# Editing a nanobody against a Streptomyces protein

The target is a peptidoglycan binding-like domain-containing protein from Streptomyces.

Target sequence: MNPCDDYAAVETAAGTVWLPVCSGTDTTCELRWEHQGPEHKSPAALALQVSLNQCYNQGLTEDGYFGPVTEAALKRVQAQIGAFVDGVYGPFTRDAMLHAGTWGDERIRYNGPGGT

Starting nanobody, numbered sequentially: QVQLVESGGGLVQPGGSLRLSCAASGFTVEDYYMYWVRQAPGKGPEWLSHMSHNLGFTKYTDSVKGRFTISRDNAKNTLYLQMNSLKPDDTAVYYCVARDSTSYRLYYWGQGTQVTVSS

The predicted pose of the binder on its target:
């Protein structure tokens, strides 16, 4: 599975959400701690941090660094929503969690590429 | 106090260009998520472009991608929207909007600037 390297505004029936993507608009991708230092910033990690904060009150610094603090927050959320608790953001966790709307304080489920 | 003041709107022919400015005071633009939002007559607000705070990542809605460019000048504490290849459908009031990176619910709006694209 390709790593998520960016984020995009993705339309759903309930509204538009920020999602991690690869190859421009592909939402089938993964994010994980790469064990690099905090200088390794990612737009994809930023989008995940925003959703974890807005939808799950995780209190992350929105710095685009997927590090041990972000991994721990993701594991807490995975446990809460019934996803596999591995600290890896992928299609299963993507579909199980709420995501920050592109505008305002909306919290919206994404149901996969075909599931609007 | 947070203030946002837009300028640079006006009447332009299709295919023309405009550059909107948003002068900010009461906060540093690079500490906030910044947006350009427009509202056409009879429609709800449409976000067009956003810039993340210190990281400076930019995103665009599909209708303006490739035509509009968001930027900022941190020394002038000012956000810009360069609008090229303007179409009649771009006619709207354009707003600069700021969101504190520590509070996802608190948005500050400018007064808006009118852009009219007509032949």

All structures and binding changes here are computed, not measured.

## Variant 1

In the binder's CDR3 loop, Arg99 grazes target Gln54 and Tyr104 rests against it. Does R99W with Y104H help or hurt?

Prediction: Hurts. No reliable binding pose emerges, so contacts cannot explain the loss or assign it to either edit.

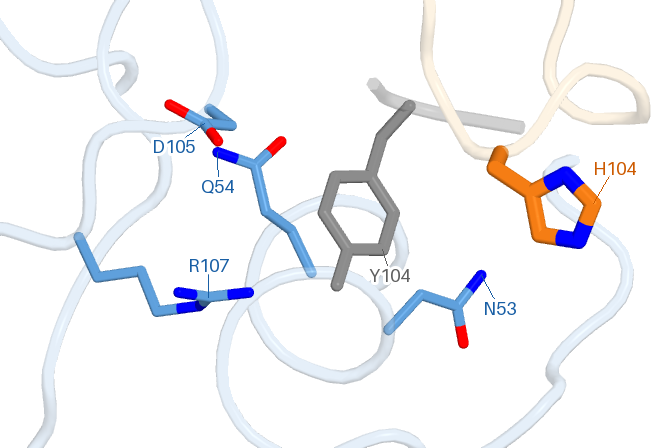
Y104H overlaid on the earlier pose near target Gln54 and Asp105, with the old side chain gray, the new orange and target residues blue. Only one of the repeated predictions is pictured each time, with dashes for its possible hydrogen bonds; the text follows the consensus of the predictions, so the two can differ.

## Variant 2

In CDR3, Ser103 has no stable partner, while Tyr107 lies against target Trp103 and Gly104, hydrogen-bonding to the latter's backbone. Do S103N and Y107W improve the fit?

Prediction: Yes, binding improves, and both edits are kept. Binder Asn103 remains unengaged, Trp107 retains the packing without the hydrogen bond, and Tyr33 gains target Val50. The broader indole may suit this patch, though the edits are not separated.

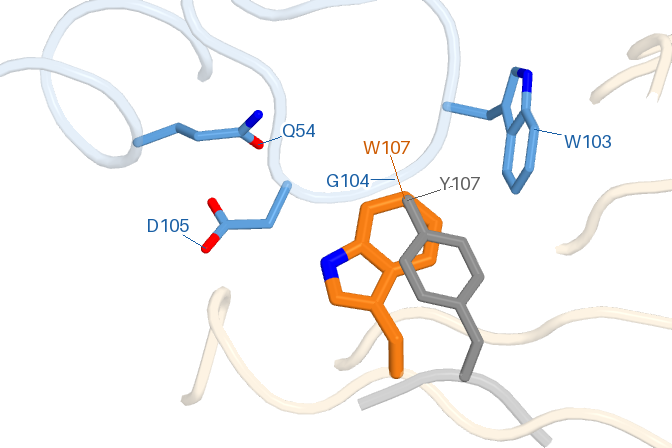
Y107W beside target Trp103 and Gly104.

## Variant 3

In CDR3, Ser101 brushes target Glu62; Tyr104 now touches target Gln54 and hydrogen-bonds to Asn57 and the Asn53 backbone. With S101L and Y104H, is binding tighter or looser than the current lead's?

Prediction: Much looser. Without a dependable pose, the cause is unclear, although Y104H again features in a loss.

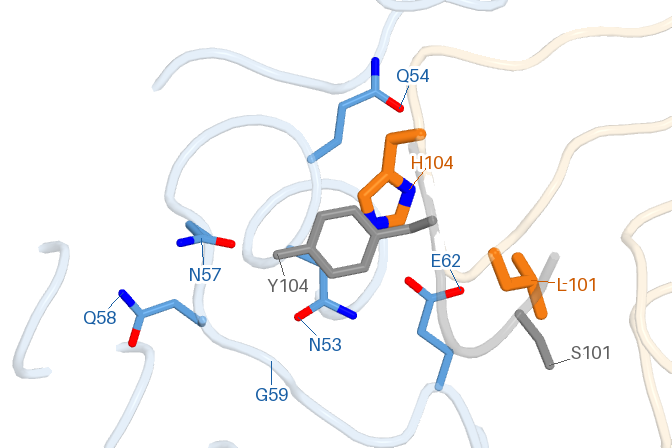
S101L and Y104H near target Asn53, Asn57 and Glu62.

## Variant 4

CDR2's Ser52 skims target Tyr7 and Leu46, as CDR3's Ser101 does target Glu62. Do S52N and S101F help or hurt?

Prediction: They hurt greatly. The binder cannot be placed reliably; larger side chains may crowd sites that accommodate serine.

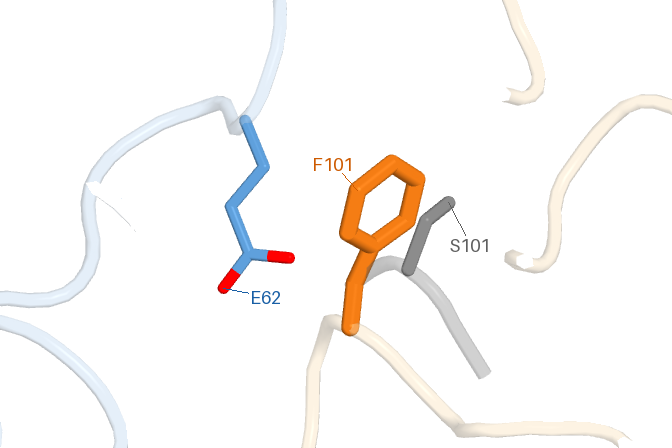
S101F beside target Glu62.

## Variant 5

CDR2's Phe57 nestles among target Tyr7, Ser42, Pro43 and Leu46. Binder Lys59 forms a salt bridge with target Asp6, bonds to the Tyr7 backbone and touches Trp18. Do F57Y and K59P improve complementarity?

Prediction: No, binding worsens sharply, leaving no trustworthy pose. Proline lacks lysine's charge and backbone NH, a plausible cause, but tyrosine's added hydroxyl could also contribute.

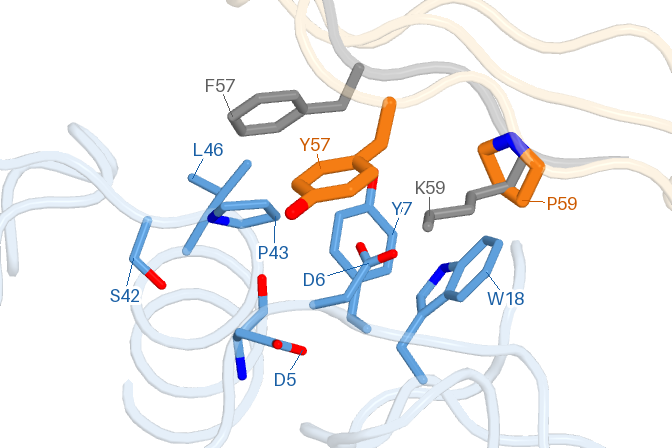
F57Y and K59P overlaid on the earlier pose near target Asp6, Tyr7 and Pro43.

## Variant 6

CDR1's Tyr33 contacts target Leu46 and Val50 and hydrogen-bonds to Glu62. Does Y33G tighten or loosen binding?

Prediction: Loosens it. Glycine holds no stable contact, and the pose shifts. Despite gains elsewhere, binder Tyr35, Val37 and Pro45 lose target Trp103, suggesting that Tyr33 helps orient the whole nanobody.

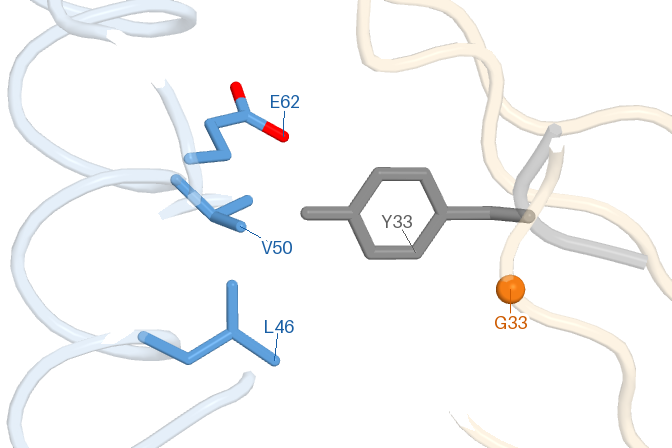
Y33G near target Leu46, Val50 and Glu62.

## Variant 7

CDR3's Tyr104 engages target Asn53, Gln54 and Asn57. Does Y104I help or hurt?

Prediction: Hurts. Isoleucine finds no lasting partner, and binder Tyr33 loses target Val50. A branched, nonpolar side chain probably suits this amide-rich patch poorly.

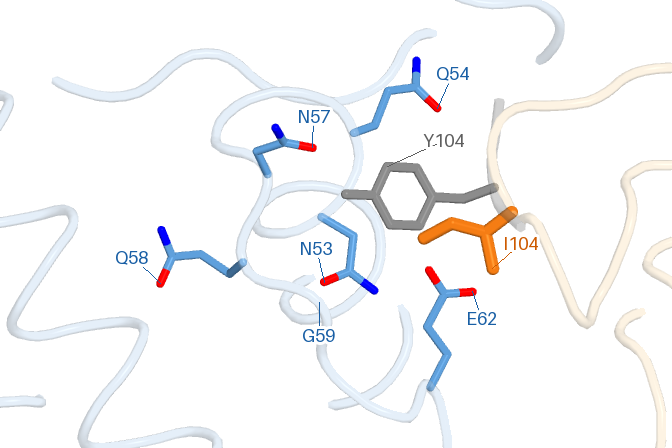
Y104I near target Asn53, Gln54 and Asn57.

## Variant 8

CDR1's Tyr35 leans on target Trp103. Does Y35H improve the fit?

Prediction: Yes, binding improves, and the edit joins the current lead. His35 only grazes target Thr102 and Trp103, so contacts do not explain the gain. Perhaps the smaller ring is easier to accommodate.

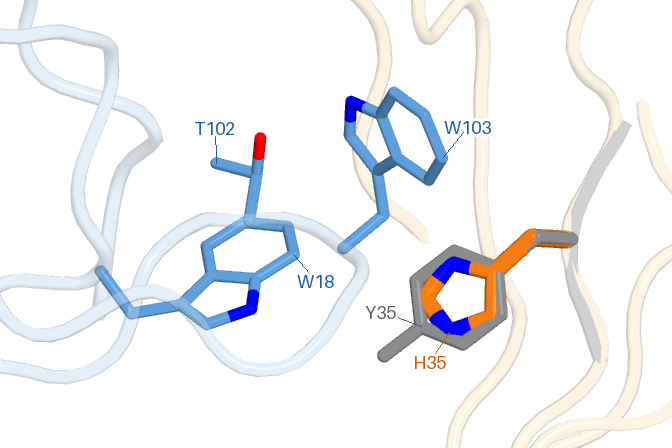
Y35H beside target Thr102 and Trp103.

## Variant 9

CDR3's Arg105 forms a salt bridge with target Asp105 but sits near the like-charged target Arg107. Binder Trp107 covers target Trp103 and Gly104. Do R105Y and W107Y make binding tighter or looser?

Prediction: Looser. Binder Tyr105 meets target Asn53, and Tyr107 hydrogen-bonds to target Gln54 and Gly104. These gains may not repay losing the indole, the salt bridge and binder Tyr104's packing against target Asn53 and Gln54.

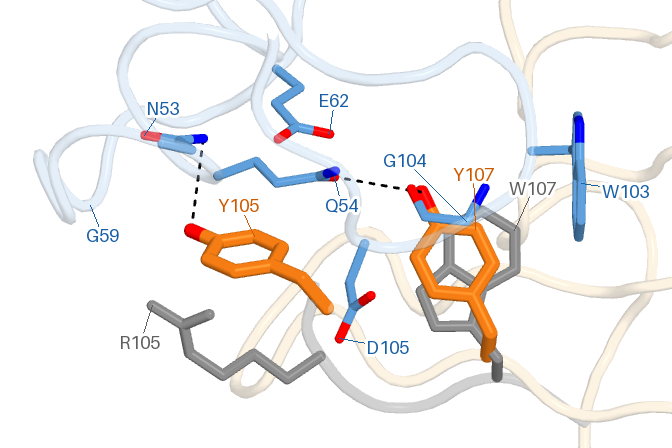
R105Y and W107Y near target Asn53, Trp103 and Asp105.

## Variant 10

Binder His35 lightly contacts target Thr102 and Trp103, while binder Trp107 lies over target Trp103 and Gly104. Do H35Y and W107F help or hurt?

Prediction: They hurt. Both new rings pack against those partners, and Phe107 adds target Asp105. Undoing the favorable Y35H probably contributes; phenylalanine's share is unresolved.

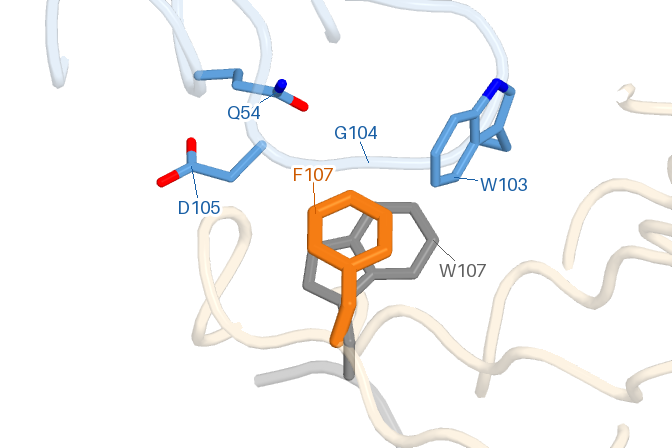
W107F near target Trp103, Gly104 and Asp105.

## Variant 11

In CDR3, Ser101 brushes target Glu62, and Arg105 pairs with target Asp105 close to target Arg107. Do S101G and R105H improve complementarity?

Prediction: Yes, binding improves, and both carry forward. Gly101 still grazes Glu62, while His105 trades the salt bridge for a hydrogen bond to target Asn57. Reduced charge repulsion, glycine's flexibility or both could be responsible.

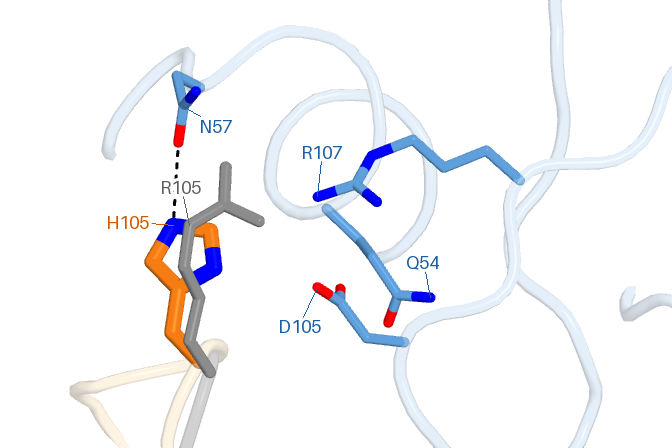
R105H near target Asn57, Asp105 and Arg107.

## Variant 12

CDR2's His53 hydrogen-bonds to the backbone of target Glu62, and CDR3's Tyr104 spans target Asn53, Gln54 and Asn57. With H53K and Y104S, is binding tighter or looser?

Prediction: Tighter, making this the current lead. Lys53 rests against Glu62, Ser104 retains Gln54, and binder His105 switches from target Asn57 to Asp105. Lysine's positive charge may suit the glutamate, though no salt bridge between them is modelled.

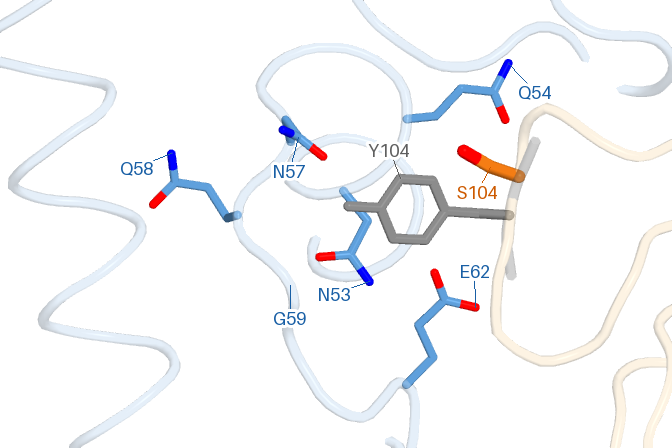
Y104S near target Asn53, Gln54 and Asn57.

## Variant 13

Binder Tyr33 touches target Val50 and hydrogen-bonds to Glu62. CDR2's His50 touches target Trp18 and hydrogen-bonds to Tyr7. Do Y33G and H50V help or hurt?

Prediction: They hurt badly, with no credible pose. Removing two rings that both pack and hydrogen-bond likely strips away important anchors.

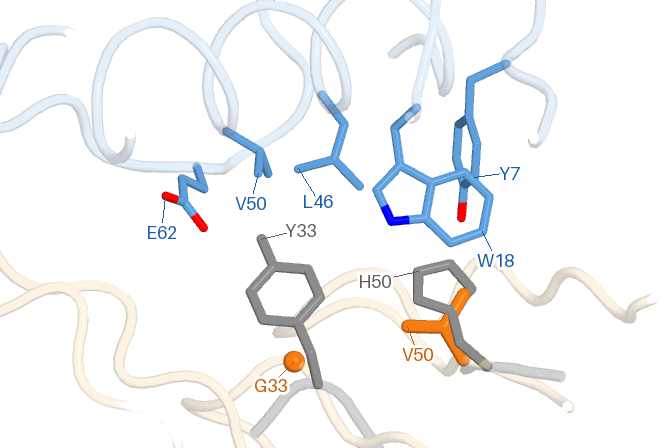
Y33G and H50V near target Tyr7, Trp18, Val50 and Glu62.

## Variant 14

CDR3's His105 now hydrogen-bonds to target Asp105 and Arg107, while binder Trp107 covers target Trp103 and Gly104. Do H105P and W107Y improve the fit?

Prediction: No, binding worsens greatly. Pro105 meets only target Gln54, and Tyr107 bonds to the target's Gly104 backbone. Proline cannot replace histidine's hydrogen bonds and may distort the loop, but losing the indole could matter as much.

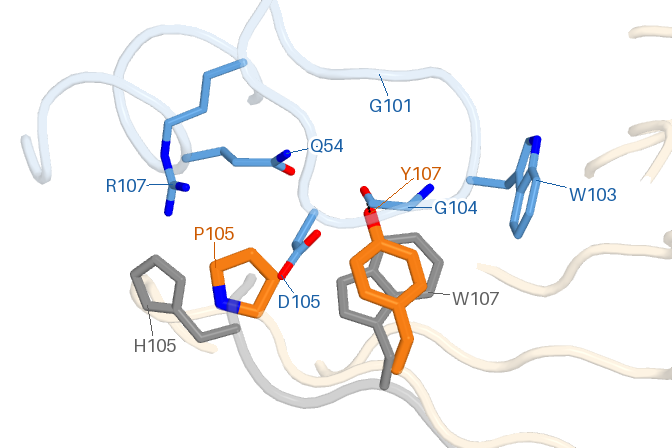
H105P and W107Y near target Trp103, Asp105 and Arg107.

## Variant 15

Binder Tyr33 and His50 hydrogen-bond to target Glu62 and Tyr7, respectively. Do Y33M and H50L tighten or loosen binding?

Prediction: They loosen it severely. Met33 touches target Leu46 and Leu50 touches Tyr7, but the pose shifts, and binder Val37 and Trp47 leave target Trp103. Hydrophobic bulk seems a poor substitute for this pair of polar rings.

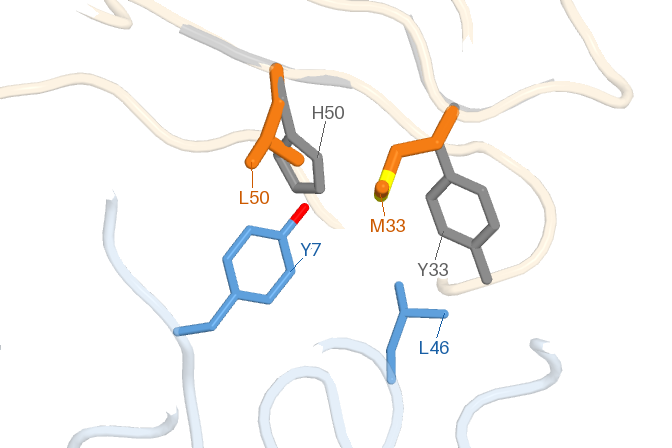
Y33M and H50L near target Tyr7 and Leu46, with the old binder overlaid on the new pose.

## Variant 16

Binder Trp107 sits against target Trp103 and Gly104. Does W107Y alone help or hurt?

Prediction: Hurts greatly. Tyrosine keeps both partners and adds hydrogen bonds to target Gln54 and the Gly104 backbone, while binder Leu55 and Phe57 lose target Lys41 and Ser42. The larger indole appears to be worth more than those extra bonds.

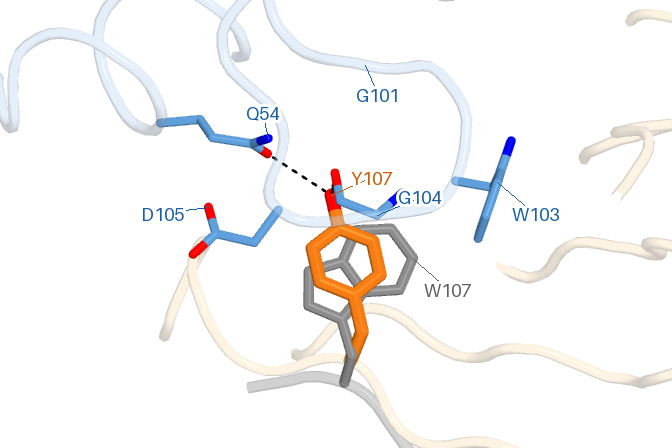
W107Y near target Gln54, Trp103 and Gly104.

## Variant 17

CDR3's Ser104 touches target Gln54. Does S104Y improve complementarity?

Prediction: No, binding is about unchanged, so serine stays. Tyrosine adds target Asn53 and Asn57 without evident benefit, suggesting that H53K drives the gain in variant 12.

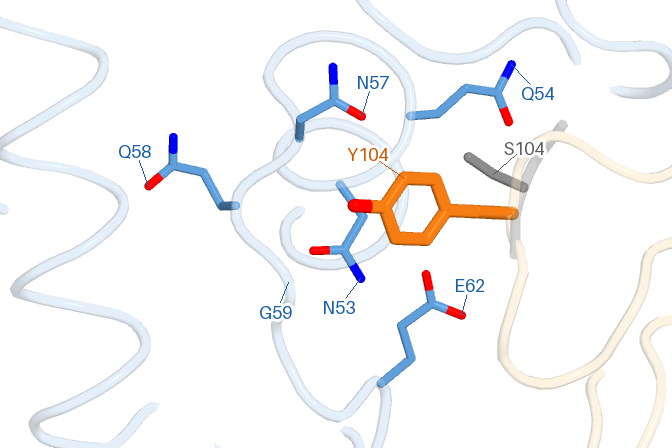
S104Y near target Asn53, Gln54 and Asn57.

## Variant 18

Binder Ser104 still rests against target Gln54. Does S104N bind more tightly or loosely than the current lead?

Prediction: More loosely. Asparagine keeps Gln54 and hydrogen-bonds to the target's Asn53 backbone, but binder Phe57 and His105 lose packing against target Ser42 and Asp105. The new bond may come at the expense of fit elsewhere.

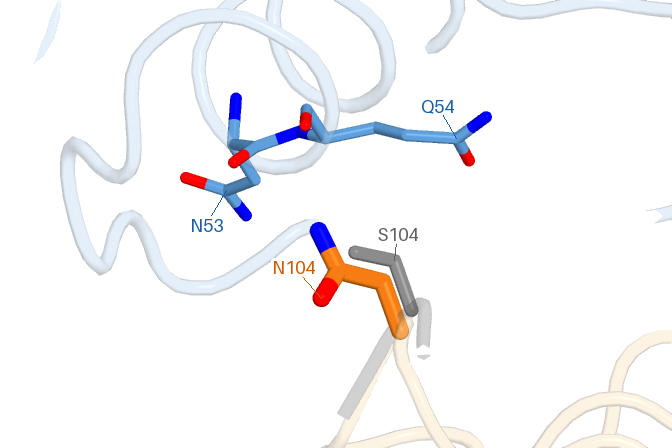
S104N beside target Asn53 and Gln54.

## What does this target want from a binder?

Variant 12 is the best overall, predicted to bind far better than the start. It carries Y35H, H53K, S101G, S103N, Y104S, R105H and Y107W.

Final sequence: QVQLVESGGGLVQPGGSLRLSCAASGFTVEDYYMHWVRQAPGKGPEWLSHMSKNLGFTKYTDSVKGRFTISRDNAKNTLYLQMNSLKPDDTAVYYCVARDGTNSHLWYWGQGTQVTVSS

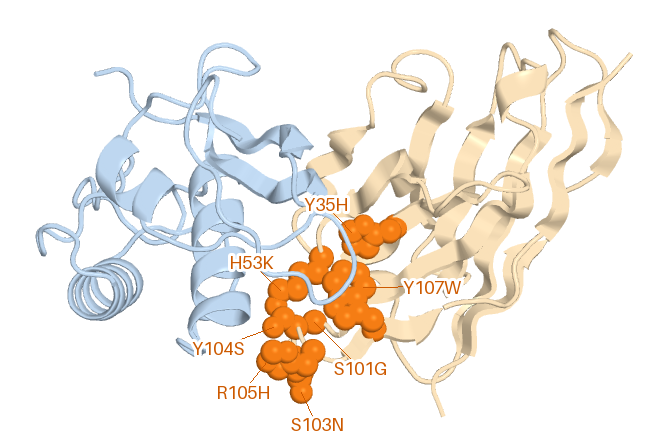
The final complex, with the target pale blue, the binder pale orange and changed side chains as orange spheres.

The predictions favor enclosing target Trp103 with binder His35, Val37, Pro45, Trp47, Trp107 and Trp109. Single edits support histidine over tyrosine at 35 and, strongly, tryptophan over tyrosine at 107.

Around target Tyr7, they favor keeping the binder's hydrogen-bonding His50, aromatic Phe57 and positive Lys59, which pairs with target Asp6. Target Glu62 is met by binder Tyr33's hydrogen bond, Arg99's salt bridge and nearby Lys53. In CDR3, serine or tyrosine suits 104, and histidine at 105 is favored together with glycine at 101.

The predictions disfavor glycine at binder position 33 and isoleucine or asparagine at 104. Paired edits also caution against bulk at 101, aliphatic residues at 50, histidine at 104 and proline at 59 or 105. An added hydrogen bond is no guarantee of better predicted binding when packing is lost elsewhere.